# Side-chain swaps in a minibinder against a Bacteroidota lysozyme

Target, a lysozyme from Bacteroidota: MITVNTNCINLIKKFEGLELKPYHGAADRANVFTIGYGTIQYPPTYMGGKAVAMSDPAITEQQATDFLTYEVKQKSQQIDLLLRDDLTPNQFGALISFAYNLGAGSLKQSTLRAKVNANPKDPSIKDEFLKWVYANGQKVQGLVTRRQAEANLYFTP

Starting binder, 63 residues: GWREAIERLKSLDPRTALEEAVPIVQDMERKGAKDDPANAHLEREGLRFLIYLQPAVRALDAQ

A model of the two together, with the target as the first chain:
Amino acid sequence: MITVNTNCINLIKKFEGLELKPYHGAADRANVFTIGYGTIQYPPTYMGGKAVAMSDPAITEQQATDFLTYEVKQKSQQIDLLLRDDLTPNQFGALISFAYNLGAGSLKQSTLRAKVNANPKDPSIKDEFLKWVYANGQKVQGLVTRRQAEANLYFTP
Amino acid sequence: GWREAIERLKSLDPRTALEEAVPIVQDMERKGAKDDPANAHLEREGLRFLIYLQPAVRALDAQ
Repeated sequence: MITVNTNCINLIKKFEGLELKPYHGAADRANVFTIGYGTIQYPPTYMGGKAVAMSDPAITEQQATDFLTYEVKQKSQQIDLLLRDDLTPNQFGALISFAYNLGAGSLKQSTLRAKVNANPKDPSIKDEFLKWVYANGQKVQGLVTRRQAEANLYFTP
Repeated sequence: GWREAIERLKSLDPRTALEEAVPIVQDMERKGAKDDPANAHLEREGLRFLIYLQPAVRALDAQ
């Protein structure tokens, strides 16, 4: 059974931020709207799983957390197939956060995944997280900070 | 300001948008945008913008 722990959810919350009313984010495509911790489509149990619309009512923080938890569980099922089955909840949670942020495809093709699968205690795994800090060839501090937090979670017993 | 700069990026091709977005995000980071609630969301949105654009640009660079 895939277990998504509170440390994973809290890490993602820290970096995604919270908005209780619908908004059109700066990077959103036309007619894509966001609420909560980056939710663009509600889970099936809320409003029929429709896409977020600007006319939708405000949500509570608990609802935003529930939406994020659903989305993280969906992501976790996708990446569980890529990883060994004996990772700790914190190790798994760090990799979920990585894939949530950068995509499961990035994890699938990474040396990070290869090293985790070969030896999850390899101390060089930290360096593999920290490779993913560039945009257009330039180091971006927000990415450094996030990758460092993910590496720290991975090595927290 | 930063919001207008980010809004202009939406009309650009992915490569040009990524090239221009990086210095905008770095400027927000240097000036502490995250320390002001009105600007913290722009910094987070700018980071999302960089992430959304990178796969498209990487595909172009691979070909």

The site consisted largely of target loops. At one side, the binder's first helix rested on the target's Ala26. At the other, its second helix ran along the stretch from Ala135 to Gly142. The third helix spanned the site, pairing the binder's Arg48 with the target's Glu16 and setting the binder's Ile51 against the target's Asn101, Leu102 and Leu143.

All structures here were predicted, and the effect of each swap was judged from those predictions, with nothing measured. Every swap was made in the binder. Each mutant was built from and compared with the reference, the best design so far, which was initially the starting sequence.

## 1. Glu19 to Lys

Changing the binder's Glu19 to Lys, in the second helix, gave a poorer predicted binder. Lysine packed against the target's Asn136, which glutamate had only grazed. Elsewhere, however, the binder's Glu29 and Gln54 lost hydrogen bonds to the backbone of the target's Gln141 and Tyr134, and its Phe49 left the target's Ala27. These losses may have outweighed the local gain.

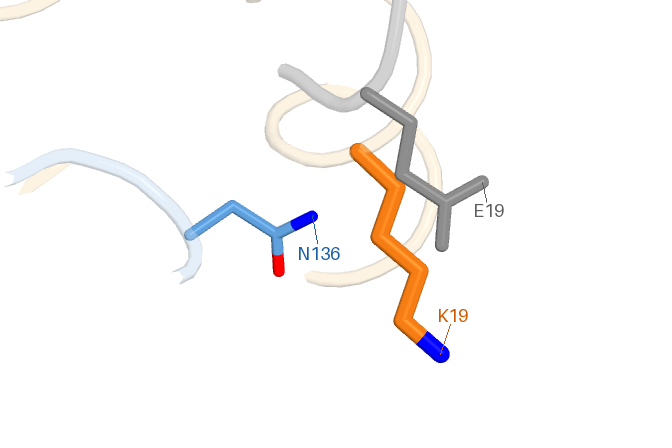
The binder's Glu19 to Lys swap beside the target's Asn136, with the old side chain gray, the new one orange and the target blue. The close-ups each come from a single predicted structure, whose polar contacts are dashed; only those that persist from model to model count as bonds in the text.

## 2. Glu19 to Leu, Phe49 to Gln, Arg58 to His

This mutant underperformed in silico. Leu19 remained at the fringe of the target's Asn136, and neither residue at position 58 held a contact. The clearest change was in the third helix, where Phe49 had covered the target's Ala27 and Gln49 merely brushed Ala26. A polar amide is a poor partner for alanine's methyl group, making this swap a plausible but unisolated cause.

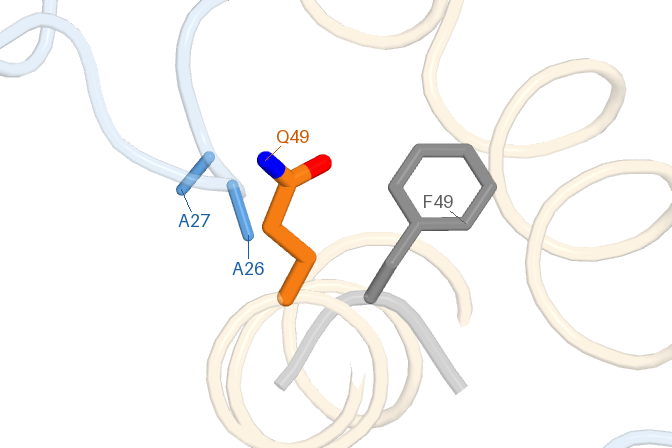
Phe49 to Gln, with the target's Ala26 and Ala27.

## 3. His41 to Arg

With His41 changed to Arg, the design was a better predicted binder and became the reference. Histidine, in the third helix, had scarcely reached the target's Glu19. The longer, positively charged arginine formed a salt bridge with it and packed against both that glutamate and Tyr23, which probably explained the gain. The binder's Arg3 also picked up a hydrogen bond to the backbone of the target's His24.

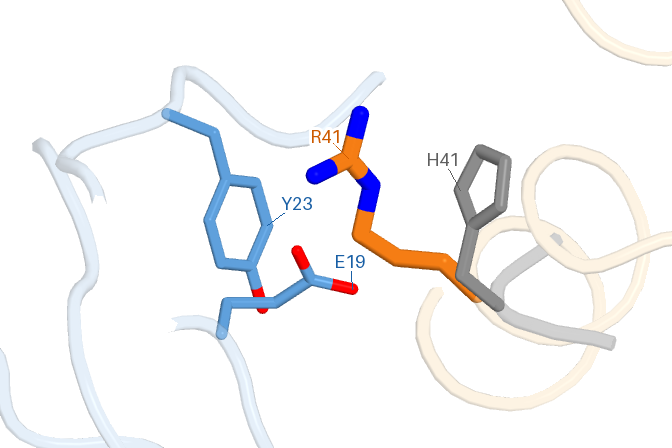
His41 to Arg, with the target's Glu19 and Tyr23.

## 4. Glu43 to Leu

Glu43 to Leu left predicted binding about level, and the swap was not kept. Although this position lay in the third helix, neither side chain made a lasting contact with the target, so the added hydrophobic surface apparently had nothing to engage.

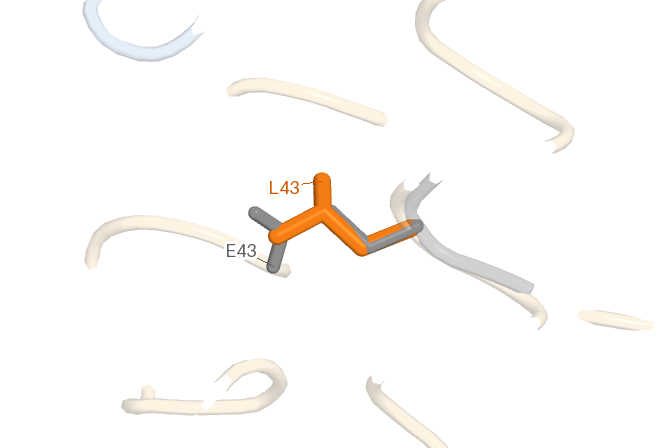
Glu43 to Leu, with no target residue near enough to draw.

## 5. Glu29 to Phe, Leu47 to Phe, Ile51 to Lys

Together these swaps made a far poorer predicted binder. The mutant could not be placed reliably on the target, so only the old contacts offered clues. Glu29 had hydrogen-bonded to the backbone of the target's Gln141 and Gly142, which a phenyl ring cannot do. Leu47 had lain against the target's Gly142, perhaps with little room for a ring. Lys51 brought a charge to where isoleucine had met the target's Asn101, Leu102 and Leu143. Any of these could have been responsible.

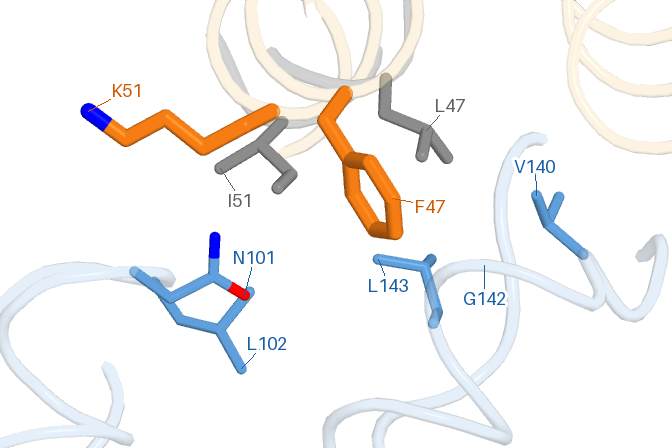
Ile51 to Lys and Leu47 to Phe, laid onto the reference pose, with the target's Asn101, Leu102, Val140, Gly142 and Leu143.

## 6. Arg3 to Trp, Glu29 to Ala, Arg58 to Thr

This combination underperformed by a wide margin in silico. In the first helix, Trp3 lay against the target's Gly25 and Ala26 but lacked arginine's hydrogen bond to His24. Ala29 had neither the reach nor the carboxylate to engage the target's Gln141 and Gly142. Thr58 gave up only a faint touch on the target's Ser106. The lost backbone bonds seemed the likeliest cause, though the swaps could not be separated.

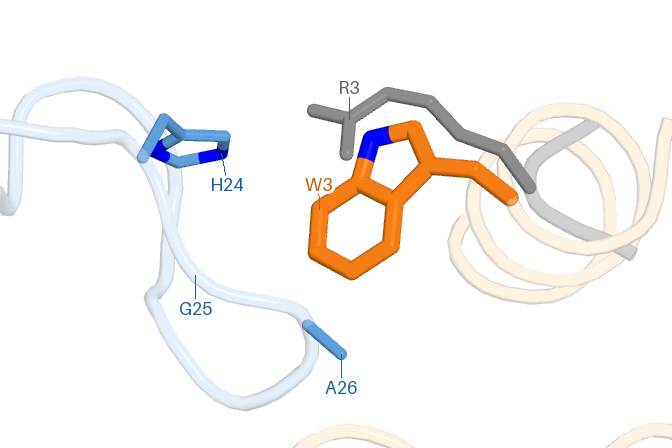
Arg3 to Trp, with the target's His24, Gly25 and Ala26.

## 7. Glu19 to Lys

Made on the reference containing Arg41, the binder's Glu19 to Lys swap outperformed in silico and was carried forward. Both side chains only skimmed the target's Asn136, so the contacts did not explain the gain. The same swap had hurt the starting design, but this time the losses elsewhere did not recur. Its value evidently depended on the surrounding sequence, or on variation between predictions.

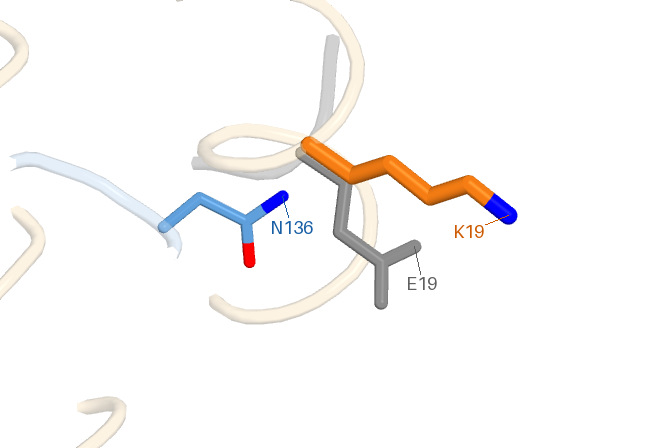
The binder's Glu19 to Lys swap, with the target's Asn136.

## 8. Lys10 to Arg, Asn39 to Asp, Pro55 to Gly

The result was a better predicted binder, and all three swaps entered the reference. Arg10, in the first helix, kept lysine's hydrogen bonds to the backbone of the target's Ala26 and Asp28 and its packing on Ala27, though not on Ala26. Positions 39 and 55 stayed clear of the target. The binder's Gln54 gained a bond to the backbone of the target's Asn136, possibly because removing the neighbouring proline let the third helix adjust. No single swap could be credited.

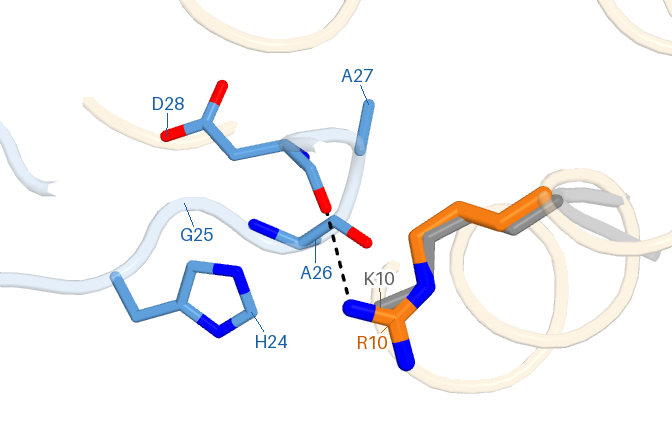
Lys10 to Arg, with the target loop from His24 to Asp28.

## 9. Val25 to Ile, Arg30 to Glu, Arg41 to Ser

Relative to the reference, this was a poorer predicted binder. The second-helix swaps changed little: Ile25, like valine, hardly met the target's Val140, and position 30 remained out of contact. The short, neutral Ser41 lost the salt bridge to the target's Glu19 and the packing on Tyr23, the most likely source of the decline. The binder's Arg3 also lost its bond to the target's His24.

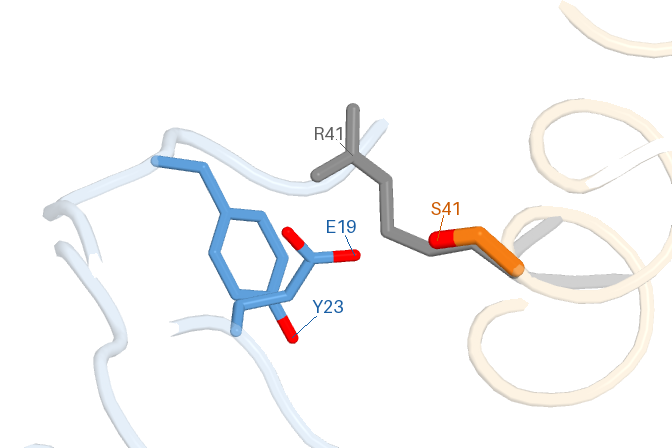
Arg41 to Ser, with the target's Glu19 and Tyr23.

## 10. Leu18 to Ile, Gln26 to Asn, Glu45 to Arg

These swaps sharply underperformed in silico, and the binder shifted on the target. Ile18 added the target's Ala135 to its contact with Asn136, while Asn26 bonded to the backbone of the target's Gln141 as well as Lys139. Glu45 had held the target's Gly25 and Ala26, whereas Arg45 turned to its Glu19 and Tyr23, forming a salt bridge with the glutamate. The binder's Arg3 and Ile6 also came off the target's Ala26. The new contacts apparently did not make up for a looser hold on that loop.

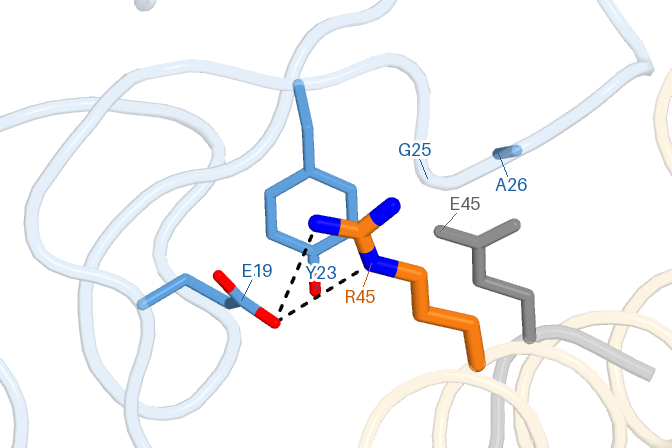
Glu45 to Arg, with the target's Glu19, Tyr23, Gly25 and Ala26.

## 11. Arg10 to Lys, Leu42 to Ile, Arg48 to Leu

A much poorer predicted binder came from this set. Lys10 preserved the backbone bonds to the target's Ala26 and Asp28, and position 42 stayed marginal. Leu48, however, could not replace arginine's salt bridge to the target's Glu16, and the binder's Ile51 slipped off the target's Leu102. Removing that charge pair from the middle of the interface was the leading explanation, though it was not tested alone.

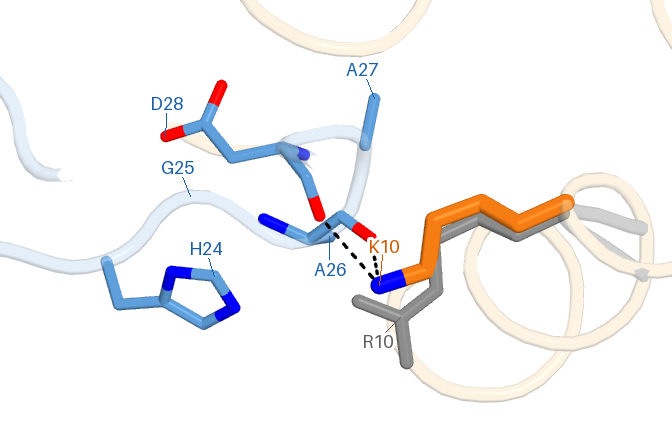
Arg10 to Lys, with the target loop from His24 to Asp28.

## 12. Leu50 to Val

Leu50 to Val performed about the same in silico, and the reference kept leucine. The shorter valine lost the target's Val140 and only glanced off Ala135. Meanwhile the binder's Leu47, a helical turn away, gained contact with the target's Leu143, which may have compensated.

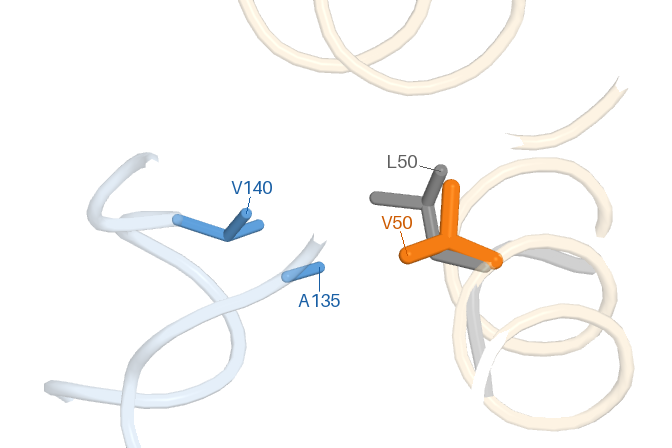
Leu50 to Val, with the target's Ala135 and Val140.

## 13. Arg41 to Asn

On its own, Arg41 to Asn produced a far poorer predicted binder. Asparagine still hydrogen-bonded to the target's Glu19, but offered no charge and did not pack on Tyr23. The binder's Arg3 also lost the target's His24 and Ala26, while its Arg10 made new contacts along that loop. A neutral hydrogen bond seemed an inadequate substitute for arginine's charge and reach.

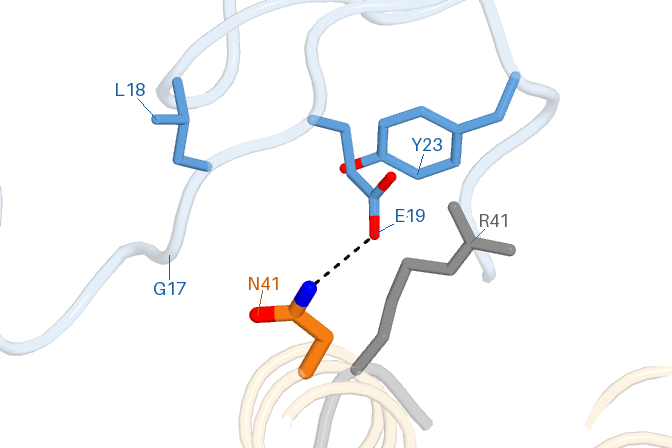
Arg41 to Asn, with the target's Gly17, Leu18, Glu19 and Tyr23.

## 14. Ile6 to Trp

The Ile6 to Trp mutant underperformed in silico. Both side chains packed from the first helix against the target's Ala26 and Ala27, so the contacts gave no clear reason. The bulky indole found no additional partner and may have fitted these small residues less well.

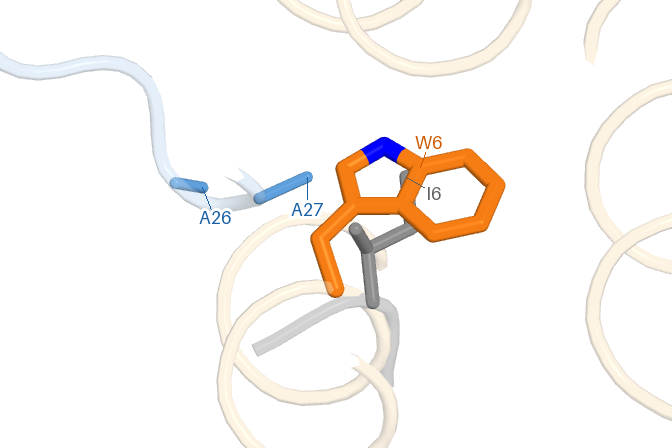
Ile6 to Trp, with the target's Ala26 and Ala27.

## 15. Arg3 to Glu

Reversing the charge with Arg3 to Glu yielded a poorer predicted binder. Arginine had donated a hydrogen bond to the backbone of the target's His24 and packed on Ala26. Glutamate, which cannot donate such a bond, made no stable contact. The binder's Ile6, Glu7 and Phe49 also lost packing on this loop, suggesting that Arg3 helped seat its neighbours.

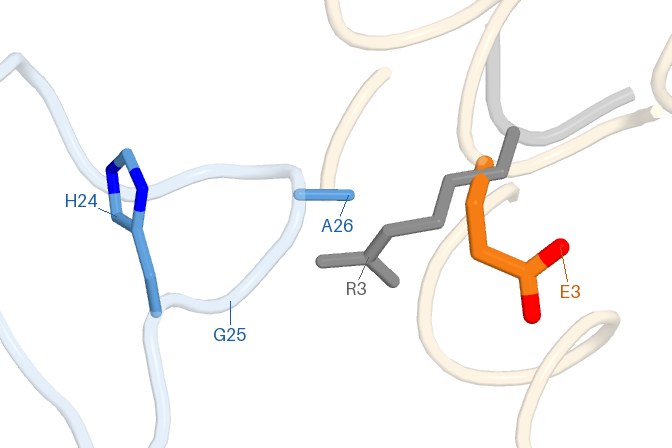
Arg3 to Glu, with the target's His24, Gly25 and Ala26.

## 16. Arg41 to Tyr

Arg41 to Tyr underperformed heavily in silico. The ring packed against the target's Glu19, but the salt bridge and the contact with Tyr23 were gone. The binder's Arg3 again let go of the target's His24 and Ala26. A large side chain was apparently not enough here without the positive charge.

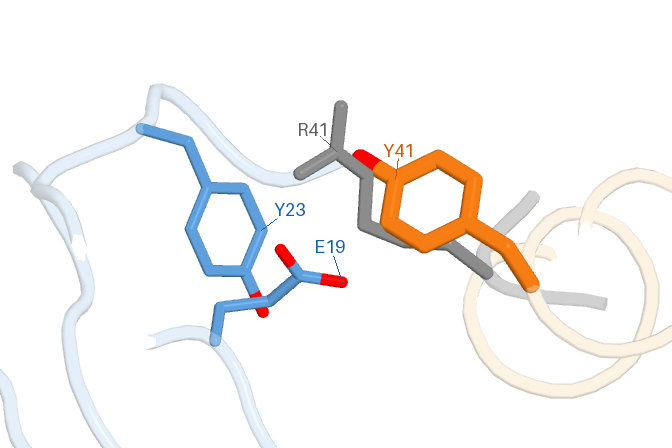
Arg41 to Tyr, with the target's Glu19 and Tyr23.

## 17. Glu7 to Asp

Shortening Glu7 to Asp made a poorer predicted binder. Glutamate had rested on the target's Ala26, whereas aspartate had no consistent contact, and the binder's Arg3, Ile6 and Glu45 each lost packing on the same loop. Since the charge was unchanged, reach or aspartate's weaker preference for helices probably mattered.

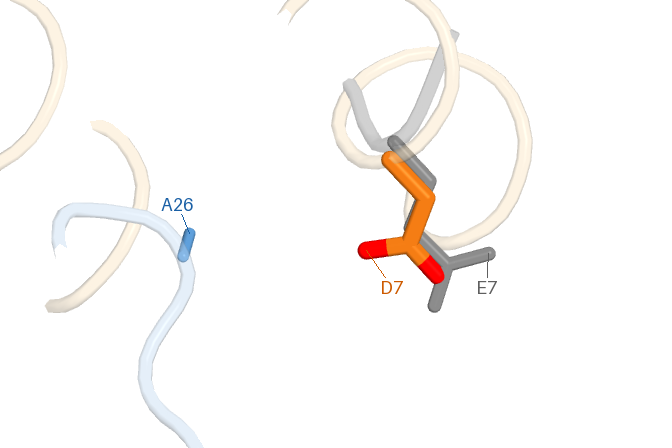
Glu7 to Asp, with the target's Ala26.

## 18. Arg3 to Trp, Lys19 to Arg, Arg41 to Ala

This mutant underperformed the reference in silico. Trp3 again traded the bond to the target's His24 for packing on Gly25, and Arg19 stayed peripheral to the target's Asn136. Ala41 lost the target's Glu19 and Tyr23 altogether, while the binder's Arg44 lost its bond to the backbone of the target's Glu16. The decline was smaller than with Asn41 or Tyr41 alone, so the missing salt bridge did not by itself set the size of the penalty.

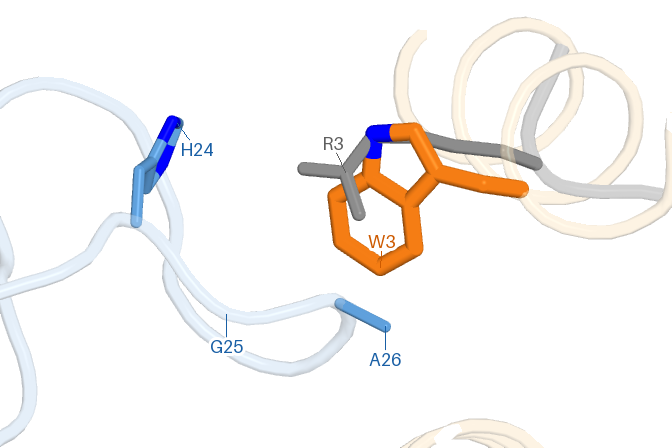
Arg3 to Trp, with the target's His24, Gly25 and Ala26.

## 19. Glu29 to Lys

With Glu29 changed to Lys, the design was a far poorer predicted binder. Glutamate had bonded to the backbone of the target's Gln141 and Gly142, near the start of a helix, where exposed amide groups tend to welcome a carboxylate. Lysine cannot accept those bonds and made no enduring contact. The binder's Leu50 and Gln54 also lost contacts with the target's Ala135 and Asn136. The same missing carboxylate could have contributed to the large declines of the mutants carrying Phe29 and Ala29.

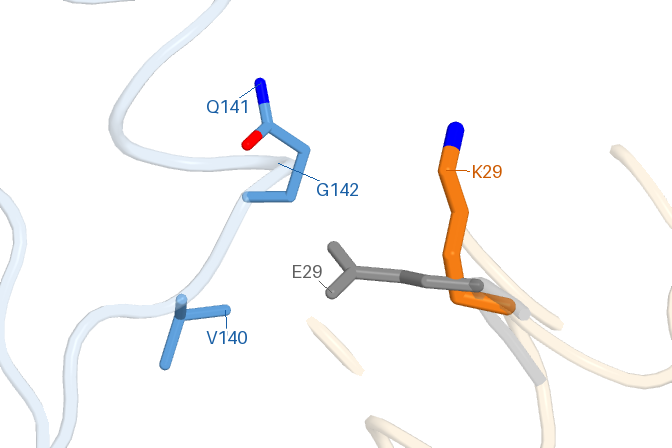
Glu29 to Lys, with the target's Val140, Gln141 and Gly142.

## The best design and what the target wants

The best design was mutant 8, which carried Lys10 to Arg, Glu19 to Lys, Asn39 to Asp, His41 to Arg and Pro55 to Gly. It was a far better predicted binder than the start, with a confidently modelled interface.

Final binder: GWREAIERLRSLDPRTALKEAVPIVQDMERKGAKDDPADARLEREGLRFLIYLQGAVRALDAQ

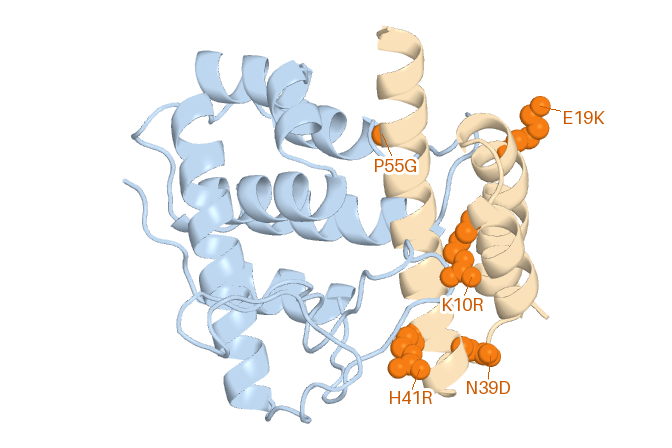
The whole final complex, with the target pale blue, the binder pale orange and the side chains that differ from the start as orange spheres.

The predictions most clearly favored arginine at binder position 41, against the target's Glu19 and Tyr23, and glutamate at 29, against the backbone of its Gln141 and Gly142. They also supported Arg48 opposite the target's Glu16, though only through a combined mutant.

Along the target loop from His24 to Asp28, they favored a long hydrogen-bond donor at binder position 3, isoleucine over tryptophan at 6, glutamate over aspartate at 7, and arginine or lysine at 10. The binder's Glu45 and Phe49 also held this loop, its Leu47 and Ile51 supplied nonpolar packing, and its Gln26 and Gln54 bonded to the target backbone, but none of these was tested singly. Position 50 tolerated valine and position 43 leucine, while the benefit of lysine at binder position 19 depended on context.

The changes to avoid, by these predictions, were neutral side chains at 41, loss of the carboxylate at 29, and swaps that loosened the hold on the target's Ala26 and Ala27, even when new contacts appeared elsewhere.